# Mutating an antibody Fv against a Metabacillus DUF2187 protein

Target, the DUF2187 domain-containing protein from Metabacillus: MHKEQPHSVTTVDYKRIDDNKCFVEVKGYDAILGSEFKGVIKFLNGEPFGDIIHPLNSSLSPDCRVFVTTYLITKYNEGEYN

Starting Fv, numbered sequentially along each chain: VH: EVQLQESGPSLVKPSQTLSLTCSVTGDSITRNLWSWIRKFPGNKLEYMGYILINGSTYYHPSLKSRISITRDTSKNQYYLQLNSVTTEDTATYYCARWINDYWGQGTSVTVSS VL: DIVLTQSPATLSVTPGDSVSLSCRASQSIKRGLHWYQQKSHESPRLLIKYASISLSGIPSRFSGSGSGTDFTLSINSVETEDFGMYFCQQALQLPYTFGGGTKLEIK

Here is the predicted structure of the unmutated complex.
């Protein structure tokens, strides 16, 4: 039995390499698939890249992929990965 | 409170371009997923596409050759452009914030000679 | 494309009746189903997301259930403001698709 829960994502860790590059590890839950996920994101010049947010290759549902992408960009722009 | 409002022509001639504006208040269009959805006569709904927080887009495959979704973040507006319309594009067009339940009131567009 | 089939097409009831609306998917969509209400001359309103999660402000008489291919929207004790169209929509894969709708009308 599972409990009803929406999409979720949290930052597990991050590592800033320089002013233009950092790595972010996230974990979360995809409410459509009913499964947990983990992933590492590379920010280059403020743009995120990674398998879990890839528009064609992501294993996440499209809805969750957008949710995670939005979360990451928001956190980055708010200075949470400095 | 988040509000969306569609604006644009109610009548477009075949082969012309349909251009619609969605004006958003109460939220920033740089923070969410923003979509266009249309409802044909007979209550059939079609998800046309979206624009994401970073400006990237998705388009329904059947529309991909003639649809464009763009935005102007300084005006907090996003746009639908549908080229080469036919009478089959007659529908009520809605803008919507897809993750949450905020829809515009809809704008009726008729494609007719 | 994933096809959603809603039944019945029309449901005629008296206020106070309890009803169930069906949405069946052509393949498993897991929990990726949303329910919308659209009253006459209004925009669609999201009632239920991810099969069973009610949005804030939605009356408790609305509930959703199901997963996979068979989904149900239940309205316990229909009120006069509930009459209108109800649509299901799948969000498992693009393109997102909608069911044909169920019209809930007064008997």
């Amino acid at each position: 039995m599972h409990k009803e829960q929406p999409h979720s994502v949290t930052t597990v860790d991050y590592k800033r390499i320089d002013d233009n590059k950092c790595f972010v590890e996230v974990k979360g839950y995809d409410a459509i698939l009913g499964s947990e996920f983990k992933g590492v994101i590379k920010f280059l010049n403020g743009e995120p890249f990674g398998d879990i947010i890839h528009p064609l290759n992501s294993s996440l549902s499209p809805d969750c992929r957008v949710f995670v992408t939005t979360y990451l960009i928001t956190k980055y722009n708010e200075g949470e990965y400095n | 409170e988040v509000q969306l409002q569609e604006s644009g022509p109610s009548l477009v001639k075949p082969s012309q371009t349909l251009s619609l504006t969605c004006s958003v208040t109460g939220d920033s269009i740089t923070r969410n997923l923003w979509s266009w959805i249309r409802k044909f006569p007979g209550n059939k709904l079609e998800y046309m596409g979206y624009i994401l927080i970073n400006g990237s887009t998705y388009y329904h495959p059947s529309l991909k050759s003639r649809i464009s979704i763009t935005r102007d973040t300084s005006k907090n507006q996003y746009y639908l452009q549908l080229n080469s319309v036919t009478t089959e594009d007659t529908a009520t067009y809605y803008c919507a914030r897809w993750i949450n339940d905020y829809w515009g009131q809809g704008t009726s567009v008729t494609v007719s000679s | 494309d994933i096809v959603l089939t809603q039944s019945p097409a029309t449901l005629s009831v008296t206020p106070g009746d309890s009803v169930s609306l069906s949405c069946r998917a052509s393949q498993s969509i897991k929990r990726g189903l949303h329910w919308y209400q659209q009253k006459s001359h209004e925009s669609p309103r999201l009632l239920i997301k991810y099969a069973s999660i009610s949005l804030s402000g939605i009356p408790s008489r609305f509930s959703g259930s199901g997963s996979g291919t068979d989904f149900t929207l239940s309205i316990n004790s229909v009120e006069t403001e509930d009459f209108g169209m109800y649509f299901c929509q799948q969000a498992l894969q693009l393109p997102y698709t909608f069911g044909g709708g169920t019209k809930l009308e007064i008997k």

All structures and binding changes were computed predictions, not laboratory measurements.

Candidate 1. Heavy-chain Y50W replaced a tyrosine hydrogen-bonded to target R65, and light-chain I29F replaced a residue that grazed target I32. The pair left the predicted hold on the target looser than the starting design's, and was dropped. No reliable pose emerged. Losing the hydroxyl or adding bulk at either site may have been responsible.

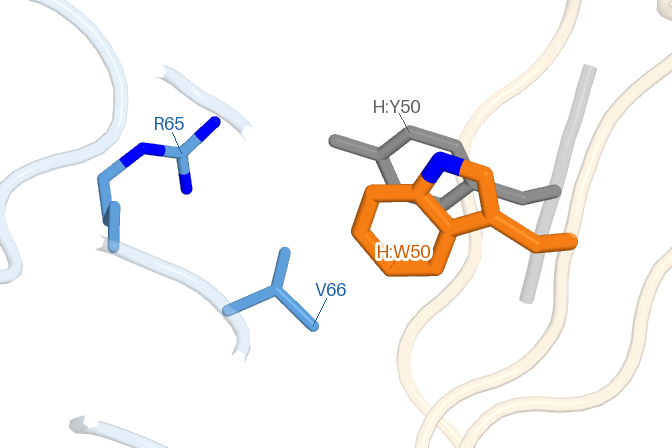
Heavy-chain Y50W near target R65 and V66, with the old side chain gray, the new one orange and target residues blue. In every panel, a dashed line is a polar contact in that particular model; the text goes by what most predictions agree on, which may be fewer bonds.

Candidate 2. The mutations were heavy-chain R31Y and light-chain G32D and L94A. The arginine and glycine had brushed target T70 and I32, respectively, while the leucine rested on target P62. With these introduced, predicted affinity fell sharply. The complex could not be modelled with confidence. A charge beside a hydrophobic isoleucine and reduced cover over the proline were both plausible costs.

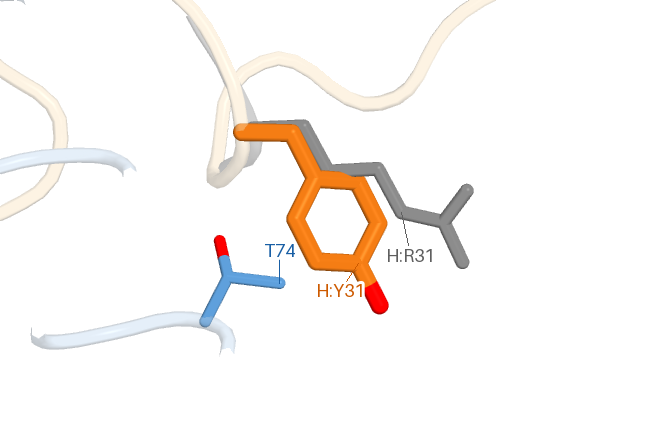
Heavy-chain R31Y, laid onto the earlier design's pose, near target T74.

Candidate 3. Heavy-chain Y50F removed the hydroxyl from the tyrosine bonded to target R65, and light-chain Y96V removed a ring lying against target P62. Together they were predicted to make the Fv bind far worse. Its placement became uncertain, so either the lost hydrogen bond or the lost packing could have mattered.

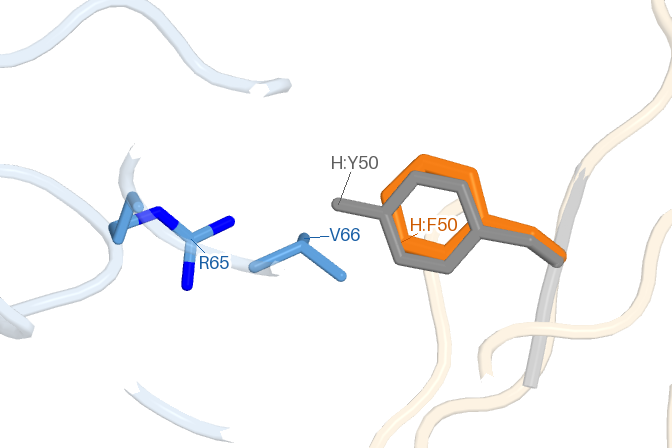
Heavy-chain Y50F, superimposed on the earlier design's pose, near target R65 and V66.

Candidate 4. Heavy-chain I53L and N54H came with light-chain L94D. The isoleucine had contacted target T70 and I73, the asparagine target I73, and the leucine target P62. This variant was computed to be strongly affinity-lowering. No dependable contacts could be read from it, though a carboxylate would probably suit the nonpolar proline ring poorly. The starting design remained the best design so far.

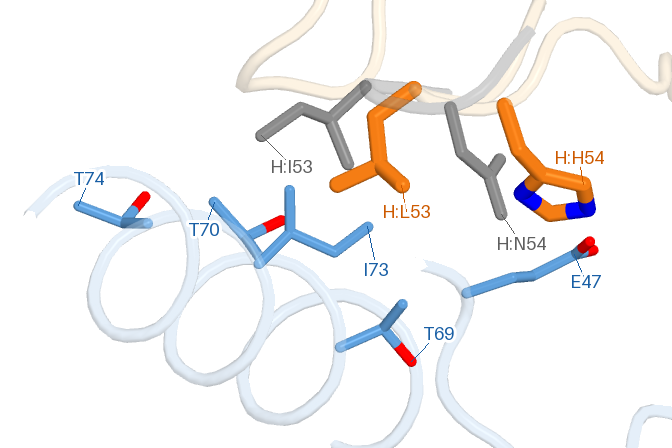
Heavy-chain I53L and N54H near target E47, T69, T70, I73 and T74.

Candidate 5. Heavy-chain W98Y changed a CDR-H3 residue that only just reached target D63, and light-chain L92F changed a leucine resting on target I32. Predicted affinity increased relative to the starting design, and both mutations were kept. The new tyrosine hydrogen-bonded to the side chain and backbone of target D63 and lay against target D63, V66 and F67. The phenylalanine covered target I32 and L33. Tyrosine, a hydrogen-bond donor on a flat ring, seemed suited to an acid beside hydrophobic residues, but the wider light-chain packing could also have supplied the gain.

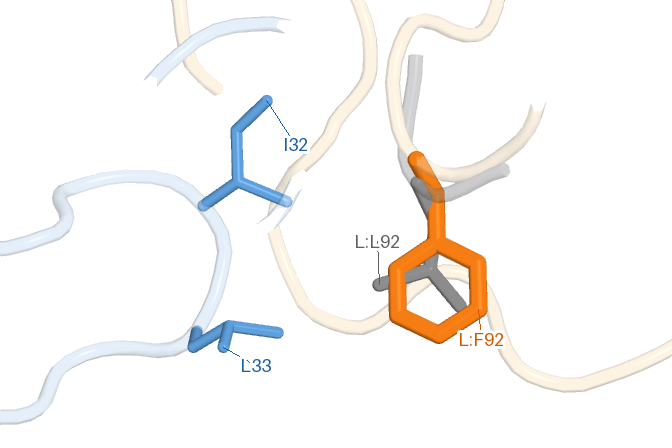
Light-chain L92F beside target I32 and L33.

Candidate 6. Heavy-chain I53F altered a contact with target T70 and I73, while heavy-chain Y98Q replaced the tyrosine bonded to target D63. The modelled hold was looser than in the best design so far. The phenylalanine met target T69 and I73, but the glutamine only skimmed target D63, V66 and F67. Heavy-chain N54 and light-chain Y96 also lost hydrogen bonds to target E47 and the target D63 backbone, respectively. Weaker engagement around that aspartate was a likely contributor.

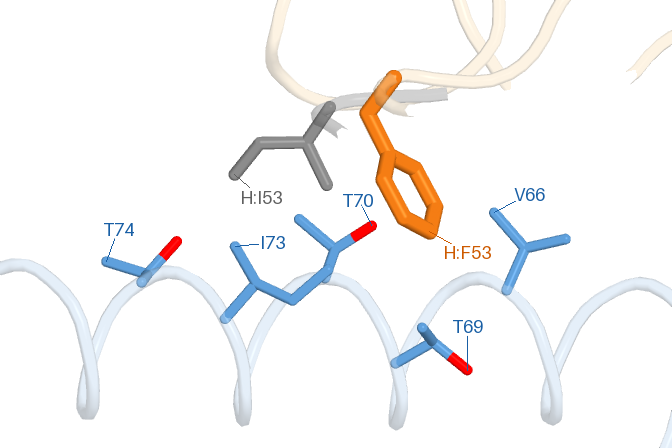
Heavy-chain I53F among target V66, T69, T70, I73 and T74.

Candidate 7. Heavy-chain R31N was paired with heavy-chain I53F. The arginine had lightly touched target T70, T74 and E78, and the isoleucine sat against target T70 and I73. With both introduced, computed affinity fell steeply, and no trustworthy pose remained. Removing a positive charge near the glutamate may have hurt, although the phenylalanine, shared with candidate 6, was also suspect.

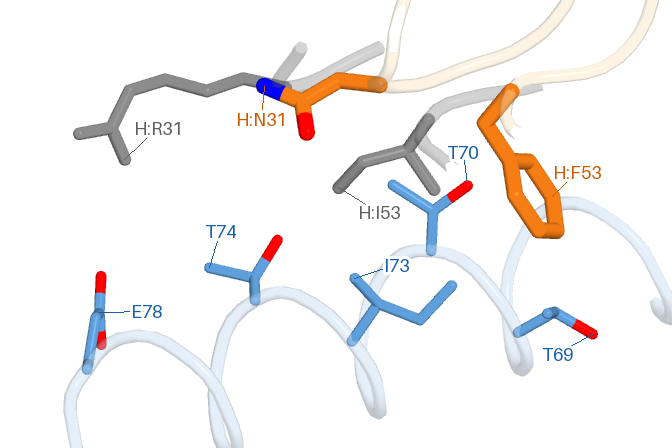
Heavy-chain I53F and R31N near target T69, T70, I73, T74 and E78.

Candidate 8. Heavy-chain L52F and I53Y put rings into adjacent CDR-H2 positions, the first previously against target V66 and the second against target T70 and I73. They were predicted to make the Fv bind better, and both were carried forward. The phenylalanine spanned target V66 and T69. The tyrosine hydrogen-bonded to target E47 and rested against target E47, T69 and I73. Heavy-chain N32 gained contact with target T70, while heavy-chain N54 left target I73 and light-chain Y96 eased away from target P62 and D63. Broader coverage of the target helix and neighboring strand probably outweighed those losses.

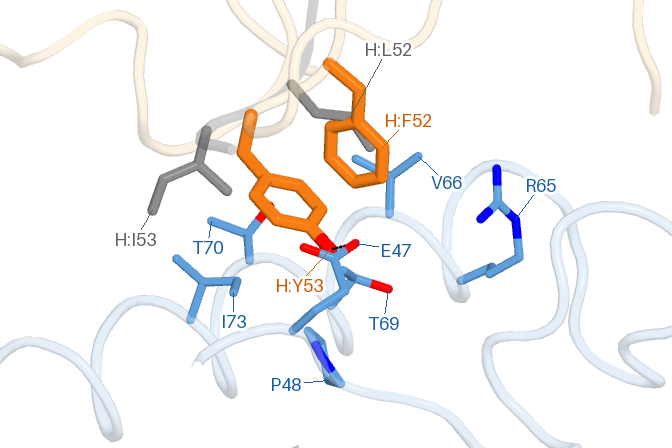
Heavy-chain L52F and I53Y with target E47, V66, T69, T70 and I73.

Candidate 9. Heavy-chain Y98W, at the contact with target D63, V66 and F67, was combined with light-chain Y50Q and S52Y. The light-chain tyrosine had covered target P6, H7, A31 and I32 and bonded to target H7 and D63; the serine had grazed target E4. The variant was predicted to be affinity-lowering. Tryptophan retained a hydrogen bond to target D63 without the packing. Glutamine kept target H7, A31 and I32 but lost target P6 and D63. The new tyrosine's contact with target E4 apparently did not compensate.

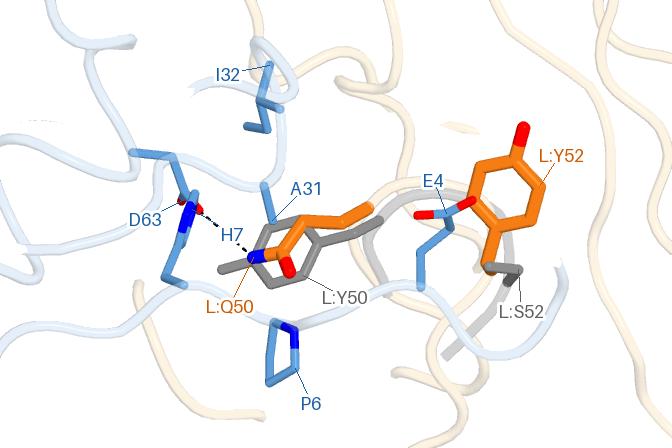
Light-chain Y50Q and S52Y near target E4, P6, H7, A31, I32 and D63.

Candidate 10. Heavy-chain L33D and F52D replaced side chains lying on target V66, the phenylalanine also reaching target T69. Predicted affinity decreased greatly relative to the best design so far. No convincing arrangement of the complex was found. Burying carboxylates against a valine would strip them of water without offering polar partners, a likely reason for the loss.

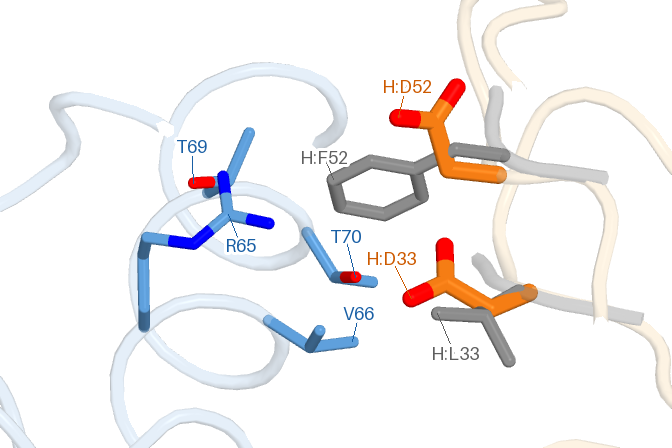
Heavy-chain L33D and F52D, laid onto the earlier design's pose, near target R65, V66, T69 and T70.

Candidate 11. Heavy-chain L33V shortened a side chain against target V66, and light-chain S52A removed a hydroxyl from a residue skirting target E4. They left the predicted hold looser. The valine still met target V66, the alanine settled on target E4, and light-chain Y96 regained target P62 and D63. However, heavy-chain N32 and Y53 lost packing on target T70 and E47, respectively, and heavy-chain Y98 lost its bond to the target D63 backbone. A small shift across the interface may have been the cost.

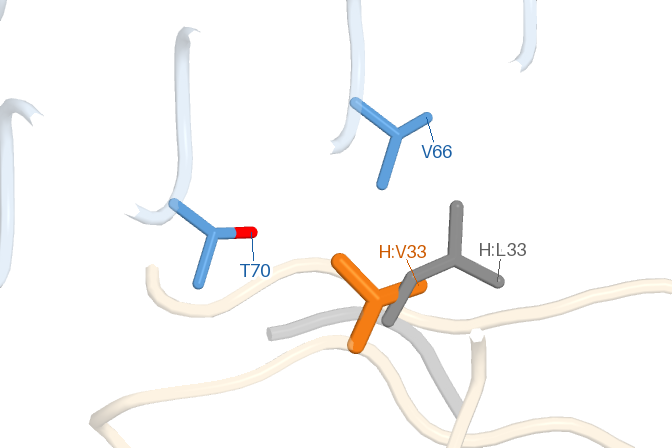
Heavy-chain L33V beside target V66 and T70.

Candidate 12. Heavy-chain Y98N removed the ring against target D63, V66 and F67, and light-chain I53T changed a residue lying along target E4, Q5 and P6. With these introduced, modelled affinity fell. The asparagine scarcely reached target D63, and the threonine only brushed target E4. Light-chain Y50 and A91 also lost their interactions with target D63. Both replacements seemed too short to fill their sites.

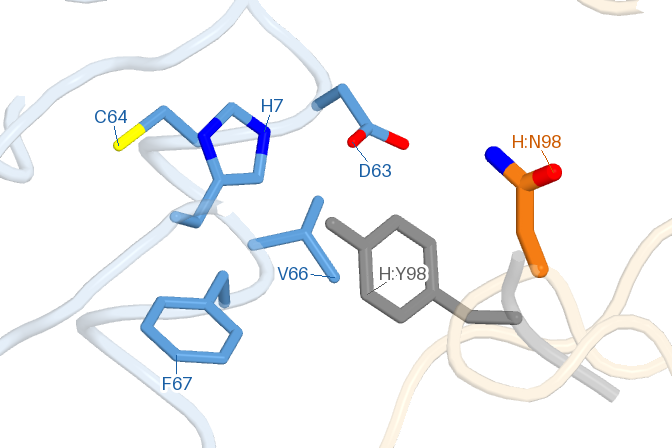
Heavy-chain Y98N near target H7, D63, C64, V66 and F67.

Candidate 13. Light-chain Y50W enlarged the residue that covered target P6, H7, A31 and I32 and bonded to target H7 and D63. Light-chain Y96S shrank one that by then only grazed target P62 and D63. The pair was expected to make binding much worse, and gave no reliable pose. The indole may have crowded its site, or the serine may have left CDR-L3 poorly supported.

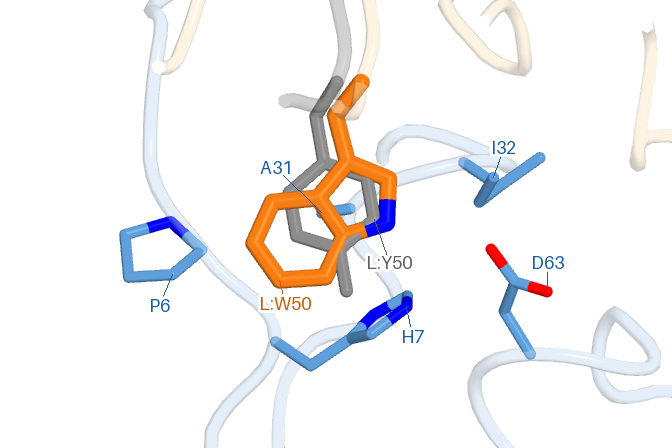
Light-chain Y50W among target P6, H7, A31, I32 and D63.

Candidate 14. Heavy-chain N54Y replaced a hydrogen-bond partner of target E47, and heavy-chain I99V trimmed a marginal contact with target D63. The variant was predicted to be roughly affinity-preserving and was not kept. The tyrosine bonded to the target G46 backbone and lay on target E47, P48 and I73, while the valine stayed marginal. Among other shifts, heavy-chain Y50 bonded to target R65 and heavy-chain Y53 exchanged target E47 for T70. Gains and losses apparently cancelled.

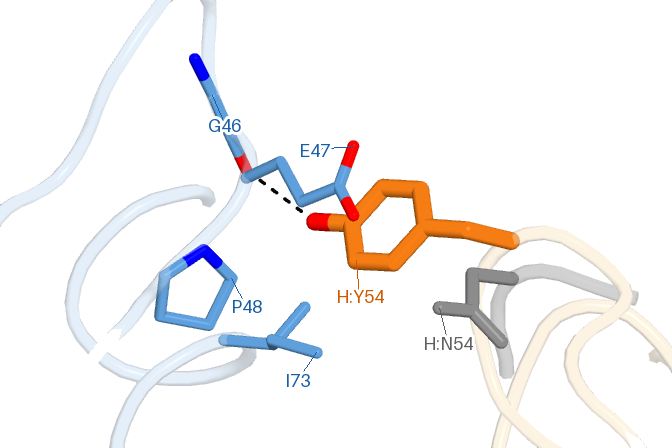
Heavy-chain N54Y beside target G46, E47, P48 and I73.

Candidate 15. Heavy-chain W34Y came with light-chain I53Y and S54L. Only the isoleucine had steadily contacted the target, at E4, Q5 and P6. Predicted affinity increased relative to the best design so far, and all three were kept. Light-chain Y53 rested on target P6 alone, and the other new residues made no steady contact. Elsewhere, heavy-chain R31, Y53 and I99 gained target N77, P48 and V66, respectively. Heavy-chain Y53 lost its bond to target E47, and heavy-chain Y98 lost target V66 and its bond to the target D63 backbone. These contacts did not clearly explain the gain, which may have come from loop repositioning.

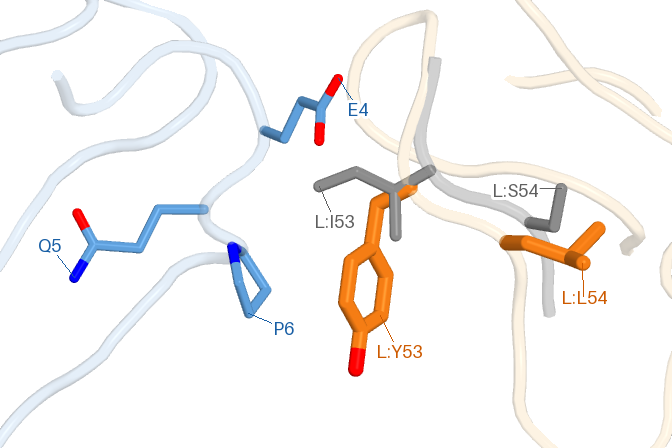
Light-chain I53Y and S54L near target E4, Q5 and P6.

Candidate 16. Light-chain I29V changed a residue that grazed target I32, and light-chain L33I changed one without steady target contact. They left the predicted hold about as it was and were not adopted. Neither position gained a contact. Heavy-chain Y98 recovered the interactions lost in candidate 15, while heavy-chain R31 and I99 gave up those gained. Such conservative changes away from the main contacts seemed tolerated.

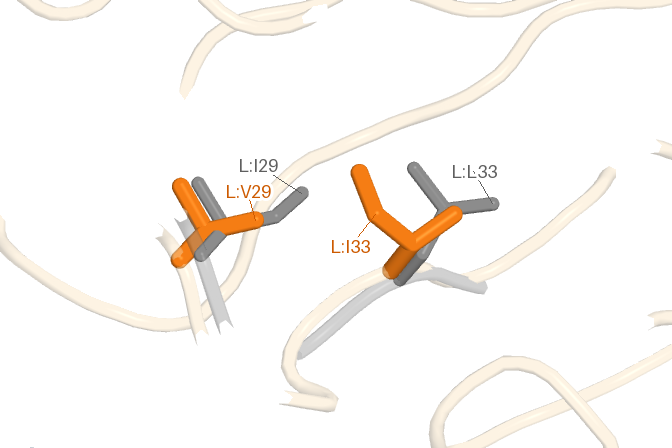
Light-chain I29V and L33I, with no target residue close enough to be drawn.

Candidate 17. The mutations were light-chain Y53R, Q93H and Y96S. The first site had rested on target P6, the second had brushed target P62, and the third had lain against that same P62. With these introduced, predicted affinity fell sharply, and the Fv could not be placed confidently. Removing aromatic rings from both prolines was a plausible cause, though no mutation was isolated.

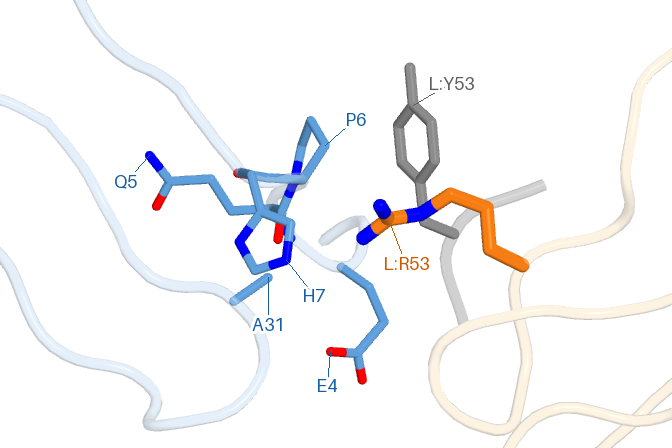
Light-chain Y53R near target E4, Q5, P6, H7 and A31.

Candidate 15 was the best design overall, with a confidently modelled interface and far better predicted binding than the start. It carried heavy-chain W34Y, L52F, I53Y and W98Y and light-chain I53Y, S54L and L92F.

Final Fv: VH: EVQLQESGPSLVKPSQTLSLTCSVTGDSITRNLYSWIRKFPGNKLEYMGYIFYNGSTYYHPSLKSRISITRDTSKNQYYLQLNSVTTEDTATYYCARYINDYWGQGTSVTVSS VL: DIVLTQSPATLSVTPGDSVSLSCRASQSIKRGLHWYQQKSHESPRLLIKYASYLLSGIPSRFSGSGSGTDFTLSINSVETEDFGMYFCQQAFQLPYTFGGGTKLEIK

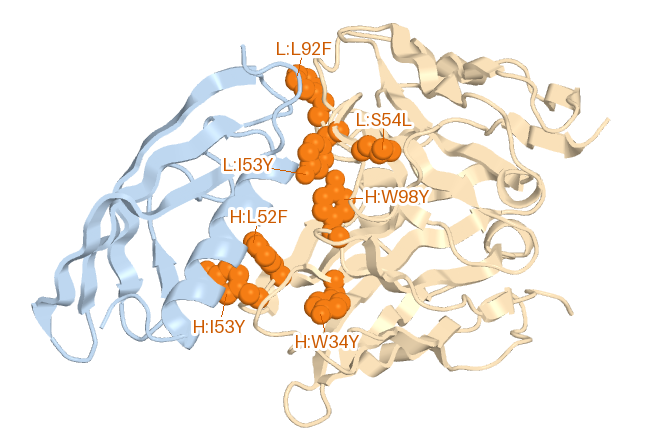
The final complex, with the target pale blue, the binder pale orange and side chains that differ from the start as orange spheres.

The predictions favored broad aromatic and hydrophobic coverage, with hydrogen-bond donors at the target's acids. Because mutations always came in groups, preferences at single positions remained inferences. Around target V66, F67, T69 and I73, the favored residues were nonpolar heavy-chain L33, F52 and I99, with heavy-chain Y53 extending to target E47 and P48 and the long heavy-chain R31 reaching target I73 and N77. Heavy-chain Y98 and N54 supplied hydrogen bonds to target D63 and E47, respectively.

On the other side, the predictions favored light-chain Y50 across target P6, H7, A31 and I32, light-chain Y53 on target P6, and light-chain F92 alongside K30 on target L33. Light-chain R31 bonded to the target backbone, and bulky light-chain L94 and Y96 covered target P62.

The predictions disfavored combinations that placed aspartate against target V66, P62 or I32, shortened heavy-chain L33, or replaced heavy-chain R31, Y50 or Y98 or light-chain Y50 or Y96.